# Shaping a minibinder against a polyketide cyclase

The target, a polyketide cyclase sequence from Enterococcaceae: MKRVSKIEWEMGSNIKKVWETVTNLDDCDWRSDLSKIEKINEQKFIEHFKSGGQTTFVITDKEFCKKYCFDMENKFFIGTWTGIFIKLDTQKTKLIFSEELNIKNPFIWALSFLVMNLKRIQKEYMQDLERKLSHD

The starting binder, 82 residues long: NEEEEEEESERKLEKAIKIAKLMARVERKYPGSFDAEQKEFANRFIRLMSGYQSGELTVEEASEQLEELEEEAFEKFGKARR

The predicted pose of the binder on its target:
């Protein structure tokens, strides 16, 4: 059972700096929701949440300053994530981030609308990213 | 401000009513898909929203109880994120 969410955001920062920040698996301190990122190999990593859950990611596309894609999996869902990066100006970057979740259990699918607000999660990510980039 | 907070609470409760109705429909459509713990949660959530909708609970009472249910749901079922 599917859930889809997309966010568009204009970031007042150079596209290379935005890209480097988003794709840096060695620094997740700017993420308010993560306790750590565990690198498994060149394409696979696990995000550990402060809340105690985890999600496994497999990078499926990585085009410098253009496109970043991965597959997601955990106990409750599988999904895909797509990030599009567009240079608007030397100090302006447009981000188009989207995700599609396939939730395995009907109860979890229904409940997810209550406890997993995908738009709020996307917005918090962008706010964290914006805060990080403003300190650079 | 109090007016903005109350409006936000009412909006959240109206959304939760829709989700409770969705959960009831999903249970009917997929009989046996809810285990005992999921059924128990679903029943409490549906009853809470019905109590708000009927006027048995105030916005404040329903919001407080909904927050408690959300925390329980997140702890038991929602720790897996993006």
């Amino acid at each position: 059972m599917k859930r889809v969410s997309k966010i568009e955001w204009e970031m007042g920062s150079n596209i290379k700096k935005v890209w480097e920040t988003v794709t840096n698996l060695d620094d997740c301190d700017w993420r308010s929701d993560l306790s750590k990122i565990e690198k498994i190999n060149e394409q696979k990593f696990i995000e550990h949440f402060k809340s105690g859950g985890q999600t496994t990611f497999v990078i499926t596309d990585k085009e410098f300053c253009k496109k970043y894609c991965f597959d997601m999996e955990n106990k409750f869902f599988i999904g895909t994530w797509t990030g599009i990066f567009i240079k608007l100006d030397t100090q302006k970057t447009k981000l188009i981030f989207s995700e599609e979740l396939n939730i395995k259990n009907p109860f979890i699918w229904a409940l997810s609308f209550l406890v997993m607000n995908l738009k709020r999660i996307q917005k918090e990510y962008m706010q964290d990213l914006e805060r990080k980039l403003s300190h650079d | 401000n109090e007016e903005e907070e109350e409006e936000e609470s009412e909006r959240k409760l109206e959304k939760a009513i829709k989700i409770a109705k969705l959960m009831a429909r999903v249970e009917r459509k997929y009989p046996g898909s809810f285990d005992a713990e999921q059924k128990e949660f679903a029943n409490r959530f549906i009853r809470l929203m019905s109590g708000y909708q009927s006027g048995e609970l105030t916005v404040e009472e329903a919001s407080e109880q909904l927050e408690e249910l959300e925390e329980e749901a997140f702890e038991k079922f929602g720790k897996a994120r993006r």

The site centers on a largely hydrophobic helical stretch of the target, P106 to V115, with M1, F49, S51, F76, N105 and I121 nearby. The binder meets it with three helices, the loop after helix 1 and a C-terminal tail.

All structures and binding outcomes here are computed predictions, not measurements. Each variant is made from and compared with the baseline, the best design so far, and substitutions always refer to the binder.

## The helices and the tail

Would I regret ordering I19V/Q38T/R82V? Probably, as predicted binding is far worse. In the baseline, binder I19 touches target F113 and L114, binder Q38 meets target F107, and binder R82 forms a salt bridge with target E47. The shorter replacements may lose these contacts, but no reliable pose emerges to show which matters.

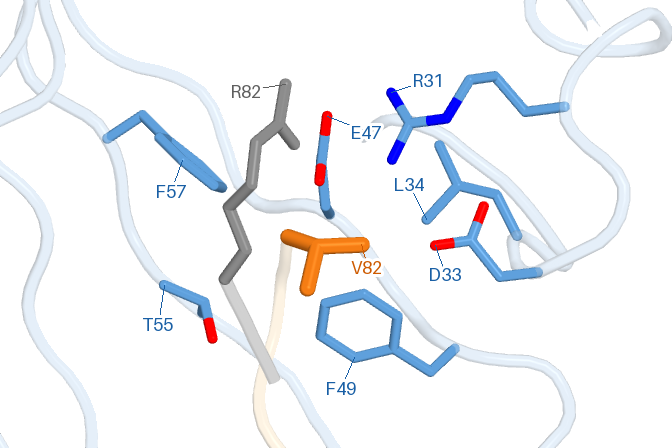
R82V laid onto the baseline pose near target R31, E47 and F49, with the old side chain gray, the new one orange and target residues blue. Each close-up shows one of several predicted models, with close polar atoms joined by dashes; some don't hold up in repeat predictions, and the text doesn't count them.

What's the binding verdict on L22M/L66F? Indifferent, with no real change predicted. Methionine, flexible and hydrophobic, keeps leucine's contacts with target W109, A110 and F113. Binder F66 reaches target L114 more fully while binder F45 loses it, perhaps an even trade.

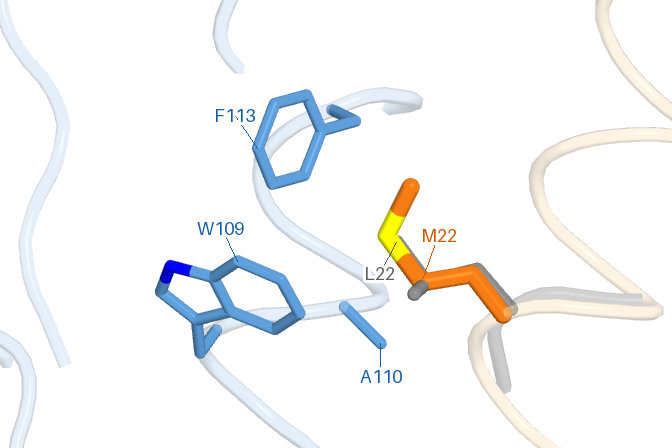
L22M beside target W109, A110 and F113.

Does M23F/Q38V/F74S compromise binding? Yes, severely in the prediction. Binder M23 normally lies among target F107, A110 and L111, where a rigid ring may not fit. The variant also alters side chains touching target F107 and S51, and without a dependable pose the cause stays open.

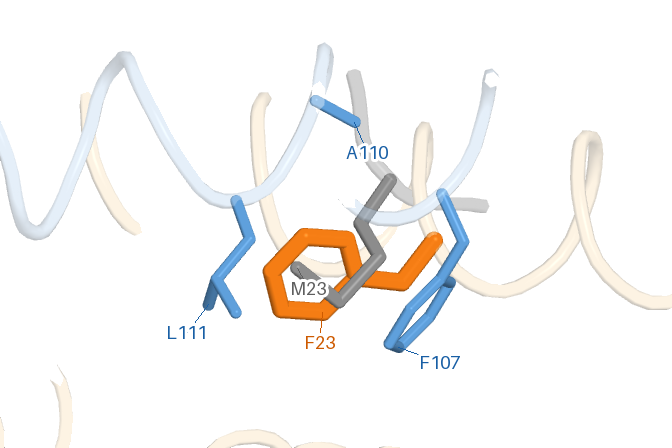
M23F with target F107, A110 and L111.

How does binding shift, if at all, with M23V/F77I/R81F? It is predicted to fall sharply, and the binder finds no convincing placement. Binder M23 and F77 both cover target F107 and L111 in the baseline, and smaller, branched residues may leave gaps. Binder R81, against target F49 and I121, changes too, so the blame cannot be assigned.

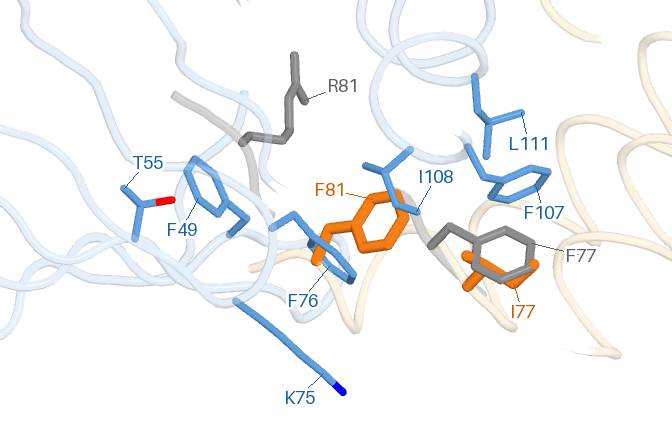
R81F and F77I laid onto the baseline pose near target F49, F107, I108 and L111.

## Helix 1 and its neighbors

Is M23Y/Y30M/A73Y an order I'd regret? Probably, since modelled binding gets worse. Binder Y73 adds target V115 and M116, but Y23 loses target A110 and L111, and M30 loses target M1. The pose shifts, taking binder L22 off target W109 and A110, which suggests the new rings are too bulky for the original fit.

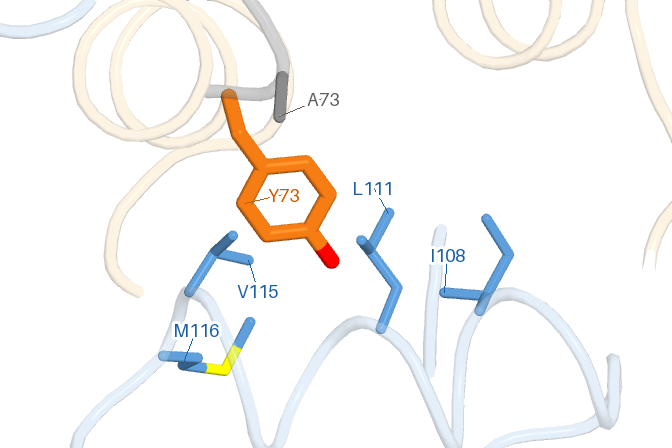
A73Y among target I108, L111, V115 and M116.

What's the verdict on I19Y/Y30E? Unfavorable, with much weaker predicted binding. Tyrosine may crowd the spot where binder I19 meets target F113 and L114, while glutamate brings charge to where binder Y30 covers target M1 and P106. With no trustworthy pose, both explanations are conjecture.

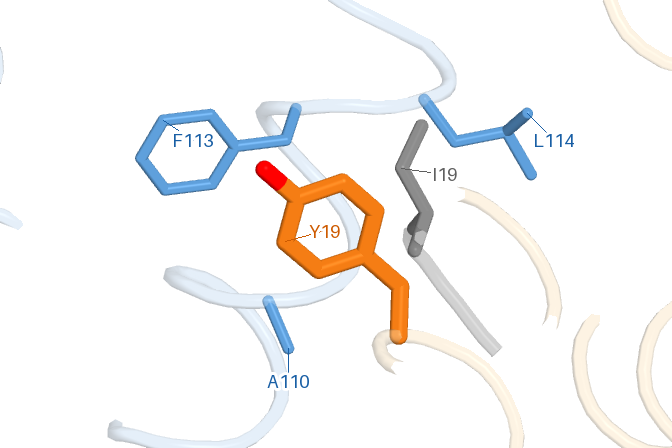
I19Y next to target A110, F113 and L114.

Does L22K/V26I compromise binding relative to the baseline? Yes, the computed loss is large. Binder K22 keeps target W109 but loses A110 and F113, plausibly because a charged tip suits this greasy surface poorly. Binder I26 retains valine's partners, yet the nearby binder Y30 and S33 lose hold of target P106.

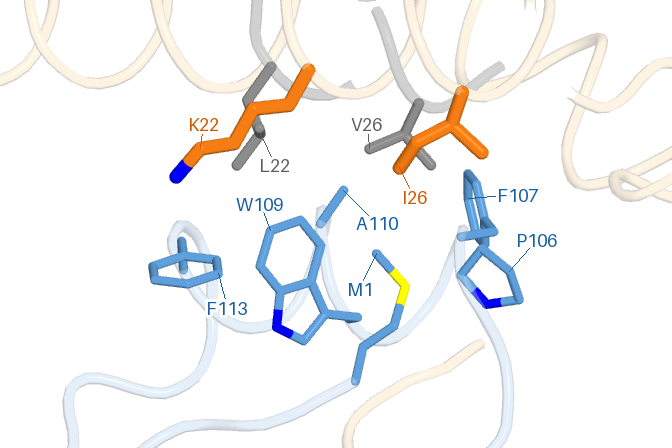
V26I and L22K facing target P106, W109, A110 and F113.

Which way, if any, does L22F/F45L/L66A move binding? Far downward, by prediction, with no settled pose. Trimming binder F45 and L66 could uncover target L114, and a ring at binder position 22 could crowd target W109 and F113. These possibilities cannot be separated here.

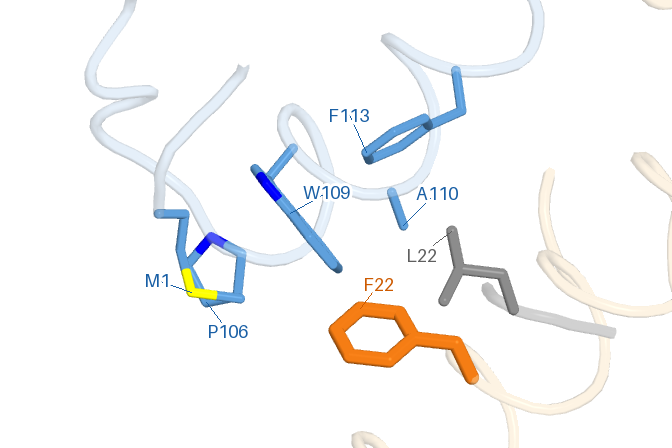
L22F near target W109, A110 and F113.

## Helix 2, helix 3 and the tail

Would I regret ordering Q38E/A42E/K79I? No, predicted binding improves, and this becomes the baseline. Binder K79 touched target G52, whereas I79 settles against target I108, L111 and V115, a natural setting for a hydrophobic side chain. Binder E38 still meets target F107 and adds a hydrogen bond to target N105, while binder E42 makes no lasting contact. The new hydrophobic packing is a plausible contributor, though no substitution is tested alone.

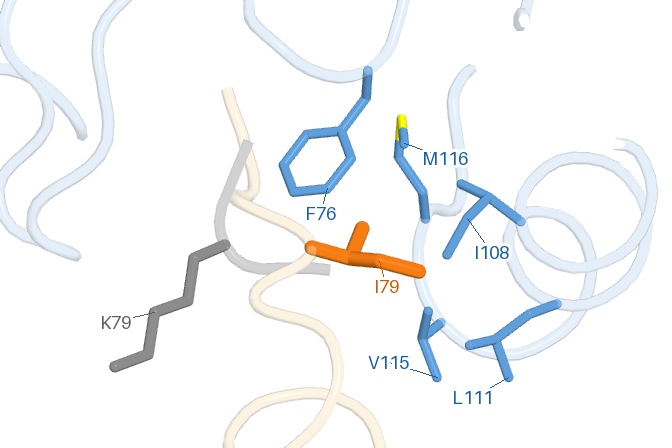
K79I, with the old binder laid onto the new pose, near target I108, L111 and V115.

What's the binding verdict on E38W/E70L/F77M? Unfavorable, as modelled binding is far weaker. The binder adopts a different pose: its W38 loses the hydrogen bond to target N105, its L70 trades target L114 for L111, and its M77 leaves target F107 for F76, I103 and I108. Fresh hydrophobic contacts apparently do not make up for the original arrangement.

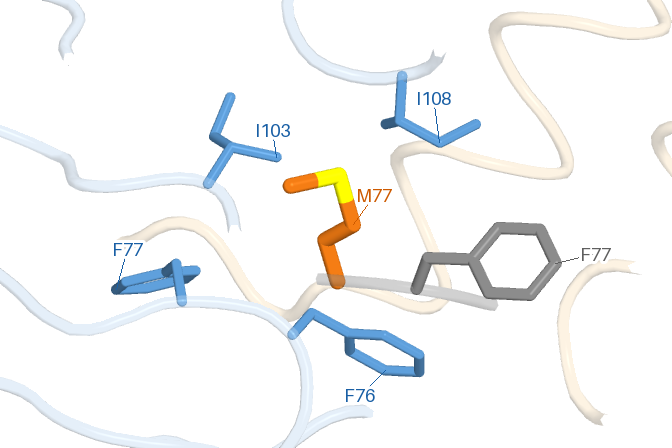
F77M, with the old binder laid onto the new pose, near target F76, I103 and I108.

Does L22Y/I79V/A80E compromise binding? Yes, it is predicted to weaken. Binder V79 keeps isoleucine's partners, and binder E80 gains contact with target F49 and a hydrogen bond to target S51. However, binder Y22 loses target F113, as lysine did, and binder V26 loses target M1. The losses along helix 1 may outweigh the tail's gains.

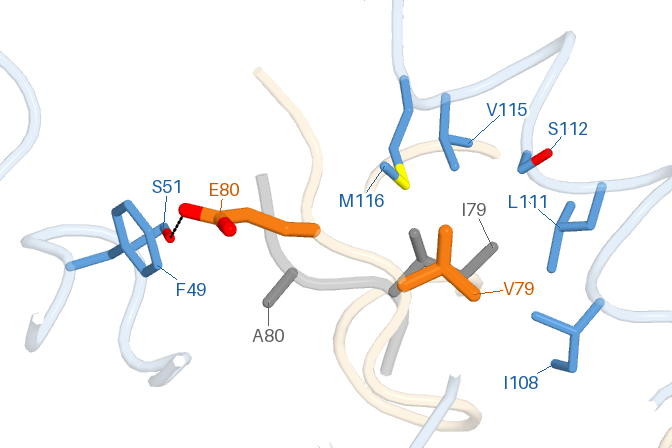
I79V and A80E with target F49, S51, I108, L111 and V115.

How does binding shift, if at all, with E70D/F74I? It shifts downward in the prediction. Binder I74 picks up target V115, but the shorter D70 no longer reaches that residue, and binder L66 loses target L114. Side-chain length at position 70 may help keep helix 3 seated.

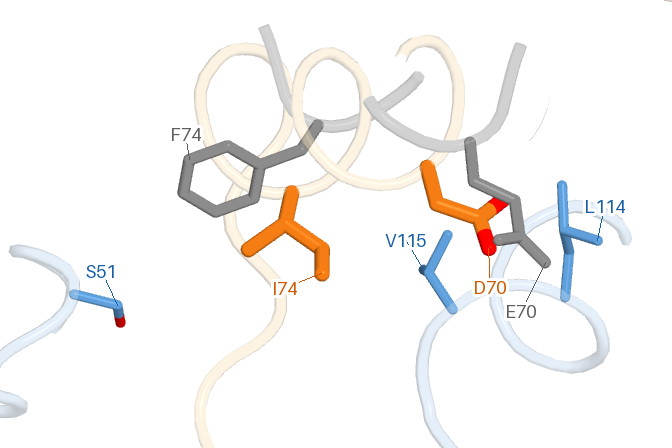
E70D and F74I near target S51, L114 and V115.

Is E70K/A80G something I'd regret ordering? No, it improves computed binding and becomes the baseline. Binder K70 touches target L114 and V115, just as glutamate did. Binder A80 only grazed the target, and G80 merely brushes target V115. The contacts do not explain the gain, though glycine might let the tail bend more comfortably.

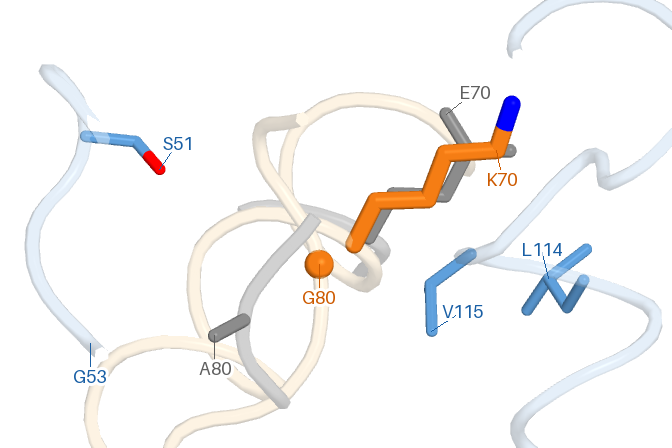
E70K and A80G near target S51, L114 and V115.

What's the verdict on N1S/E38Q/R82Q? Indifferent, with predicted binding about level, so the baseline stays. Binder position 1 makes no stable contact either way. Binder Q38 keeps target F107 but gives up the hydrogen bond to target N105, and binder Q82 leaves target F49 and I121. Neither lost interaction seems essential, which points tentatively to I79 as the source of the gain from Q38E/A42E/K79I.

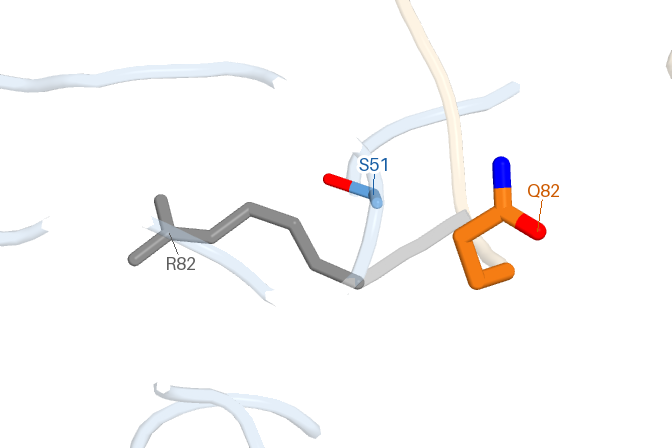
R82Q, with the old binder laid onto the new pose, beside target S51.

## Around target P106 and L114

Does Y30F/L66F compromise binding relative to the baseline? Yes, the prediction is for weaker binding. Binder F30 still touches target M1 and P106, binder F66 still touches target L114, and binder R82 even gains a salt bridge to target E99. The contacts leave the drop unexplained. Since L66F appeared in a neutral variant of the starting design, the missing tyrosine hydroxyl is a tentative suspect.

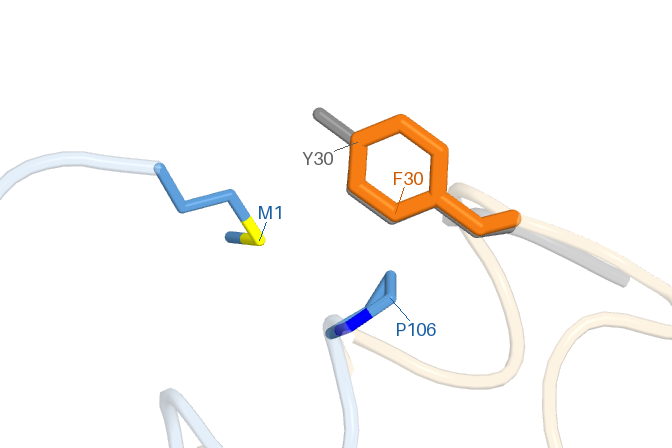
Y30F against target M1 and P106.

Which way, if any, does I19T/K70R/F74M move binding? Downward, according to the prediction. Binder T19 keeps target F113 and L114 but offers them less hydrophobic surface. Binder R70 hydrogen-bonds to the backbone of target L114, yet loses target V115 and sits near the like-charged target R120. Binder M74 picks up target V115, while binder E38 loses its bond to target N105, so several small costs may add up.

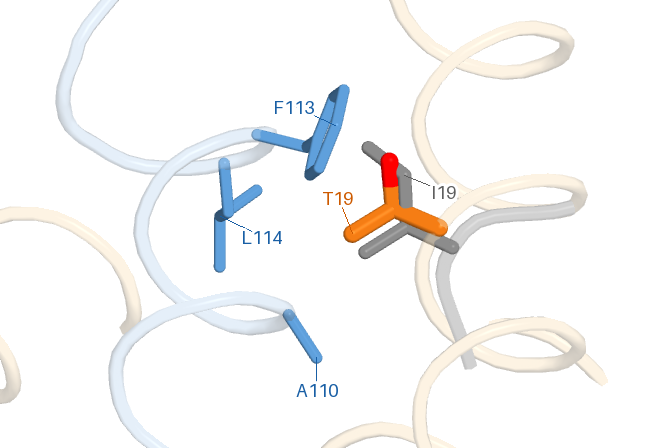
I19T beside target A110, F113 and L114.

Would I regret ordering V26A/L66F/K70R? Probably, because modelled binding is far worse. Binder V26 spans target M1, P106 and W109, whereas alanine reaches only W109. Binder F66 stays on target L114, and binder R70 again loses target V115. L66F and K70R each appeared in variants with milder losses, so a gap at position 26 is a likely contributor, though unproven.

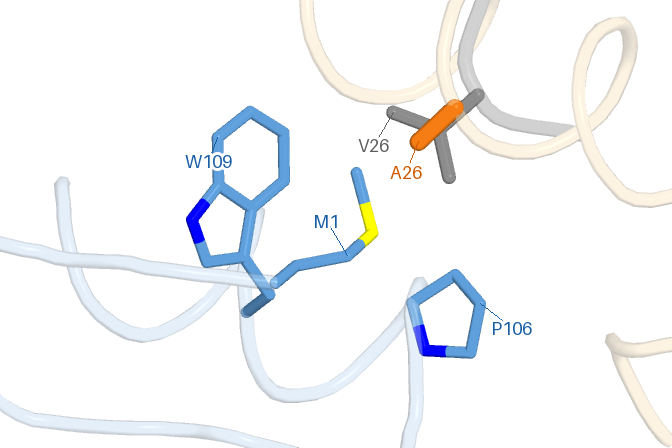
V26A with target M1, P106 and W109.

## The whole interface

The best design carries Q38E/A42E/E70K/K79I/A80G. It is predicted to bind far better than the start, with a confidently modelled interface.

Its sequence: NEEEEEEESERKLEKAIKIAKLMARVERKYPGSFDAEEKEFENRFIRLMSGYQSGELTVEEASEQLEELKEEAFEKFGIGRR

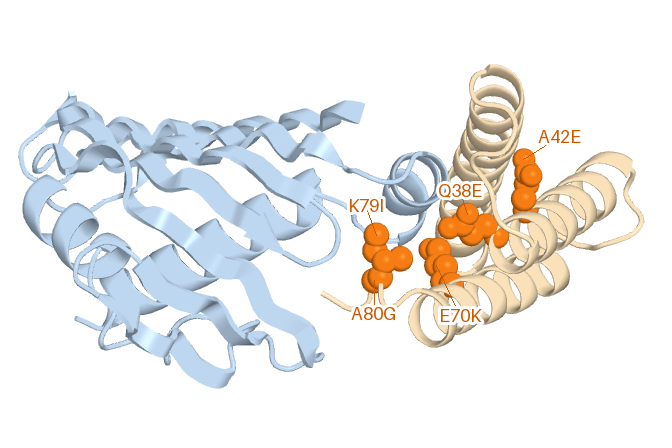
The final complex, with the target pale blue, the binder pale orange and side chains that differ from the start as orange spheres.

The predictions favor a closely fitted hydrophobic cover for the target's P106 to V115 stretch. On helix 1, that means medium-sized nonpolar side chains: binder I19 for target F113 and L114, leucine or methionine at binder position 22 for target W109 and F113, binder M23 for target F107, A110 and L111, and binder V26, followed by the loop's Y30, for target M1 and P106. Binder F34, F41 and F77 surround target F107, while binder F45 and L66 meet target L114.

Further along, the predictions favor a long side chain at binder position 70 that reaches both target L114 and V115, preferably lysine paired with glycine at 80. They also favor isoleucine at 79, which finally rests against target F76, L111, S112 and V115. Binder position 38 accepts glutamate or glutamine, and position 82 appears to tolerate glutamine.

Although these lessons come from combined substitutions, the predictions argue against aromatic rings at binder positions 19, 22 and 23, charge at 22 or 30, smaller residues at 19, 23, 26 or 77, and aspartate or arginine at 70. Above all, they favor preserving the fit of helix 1 over collecting extra contacts elsewhere.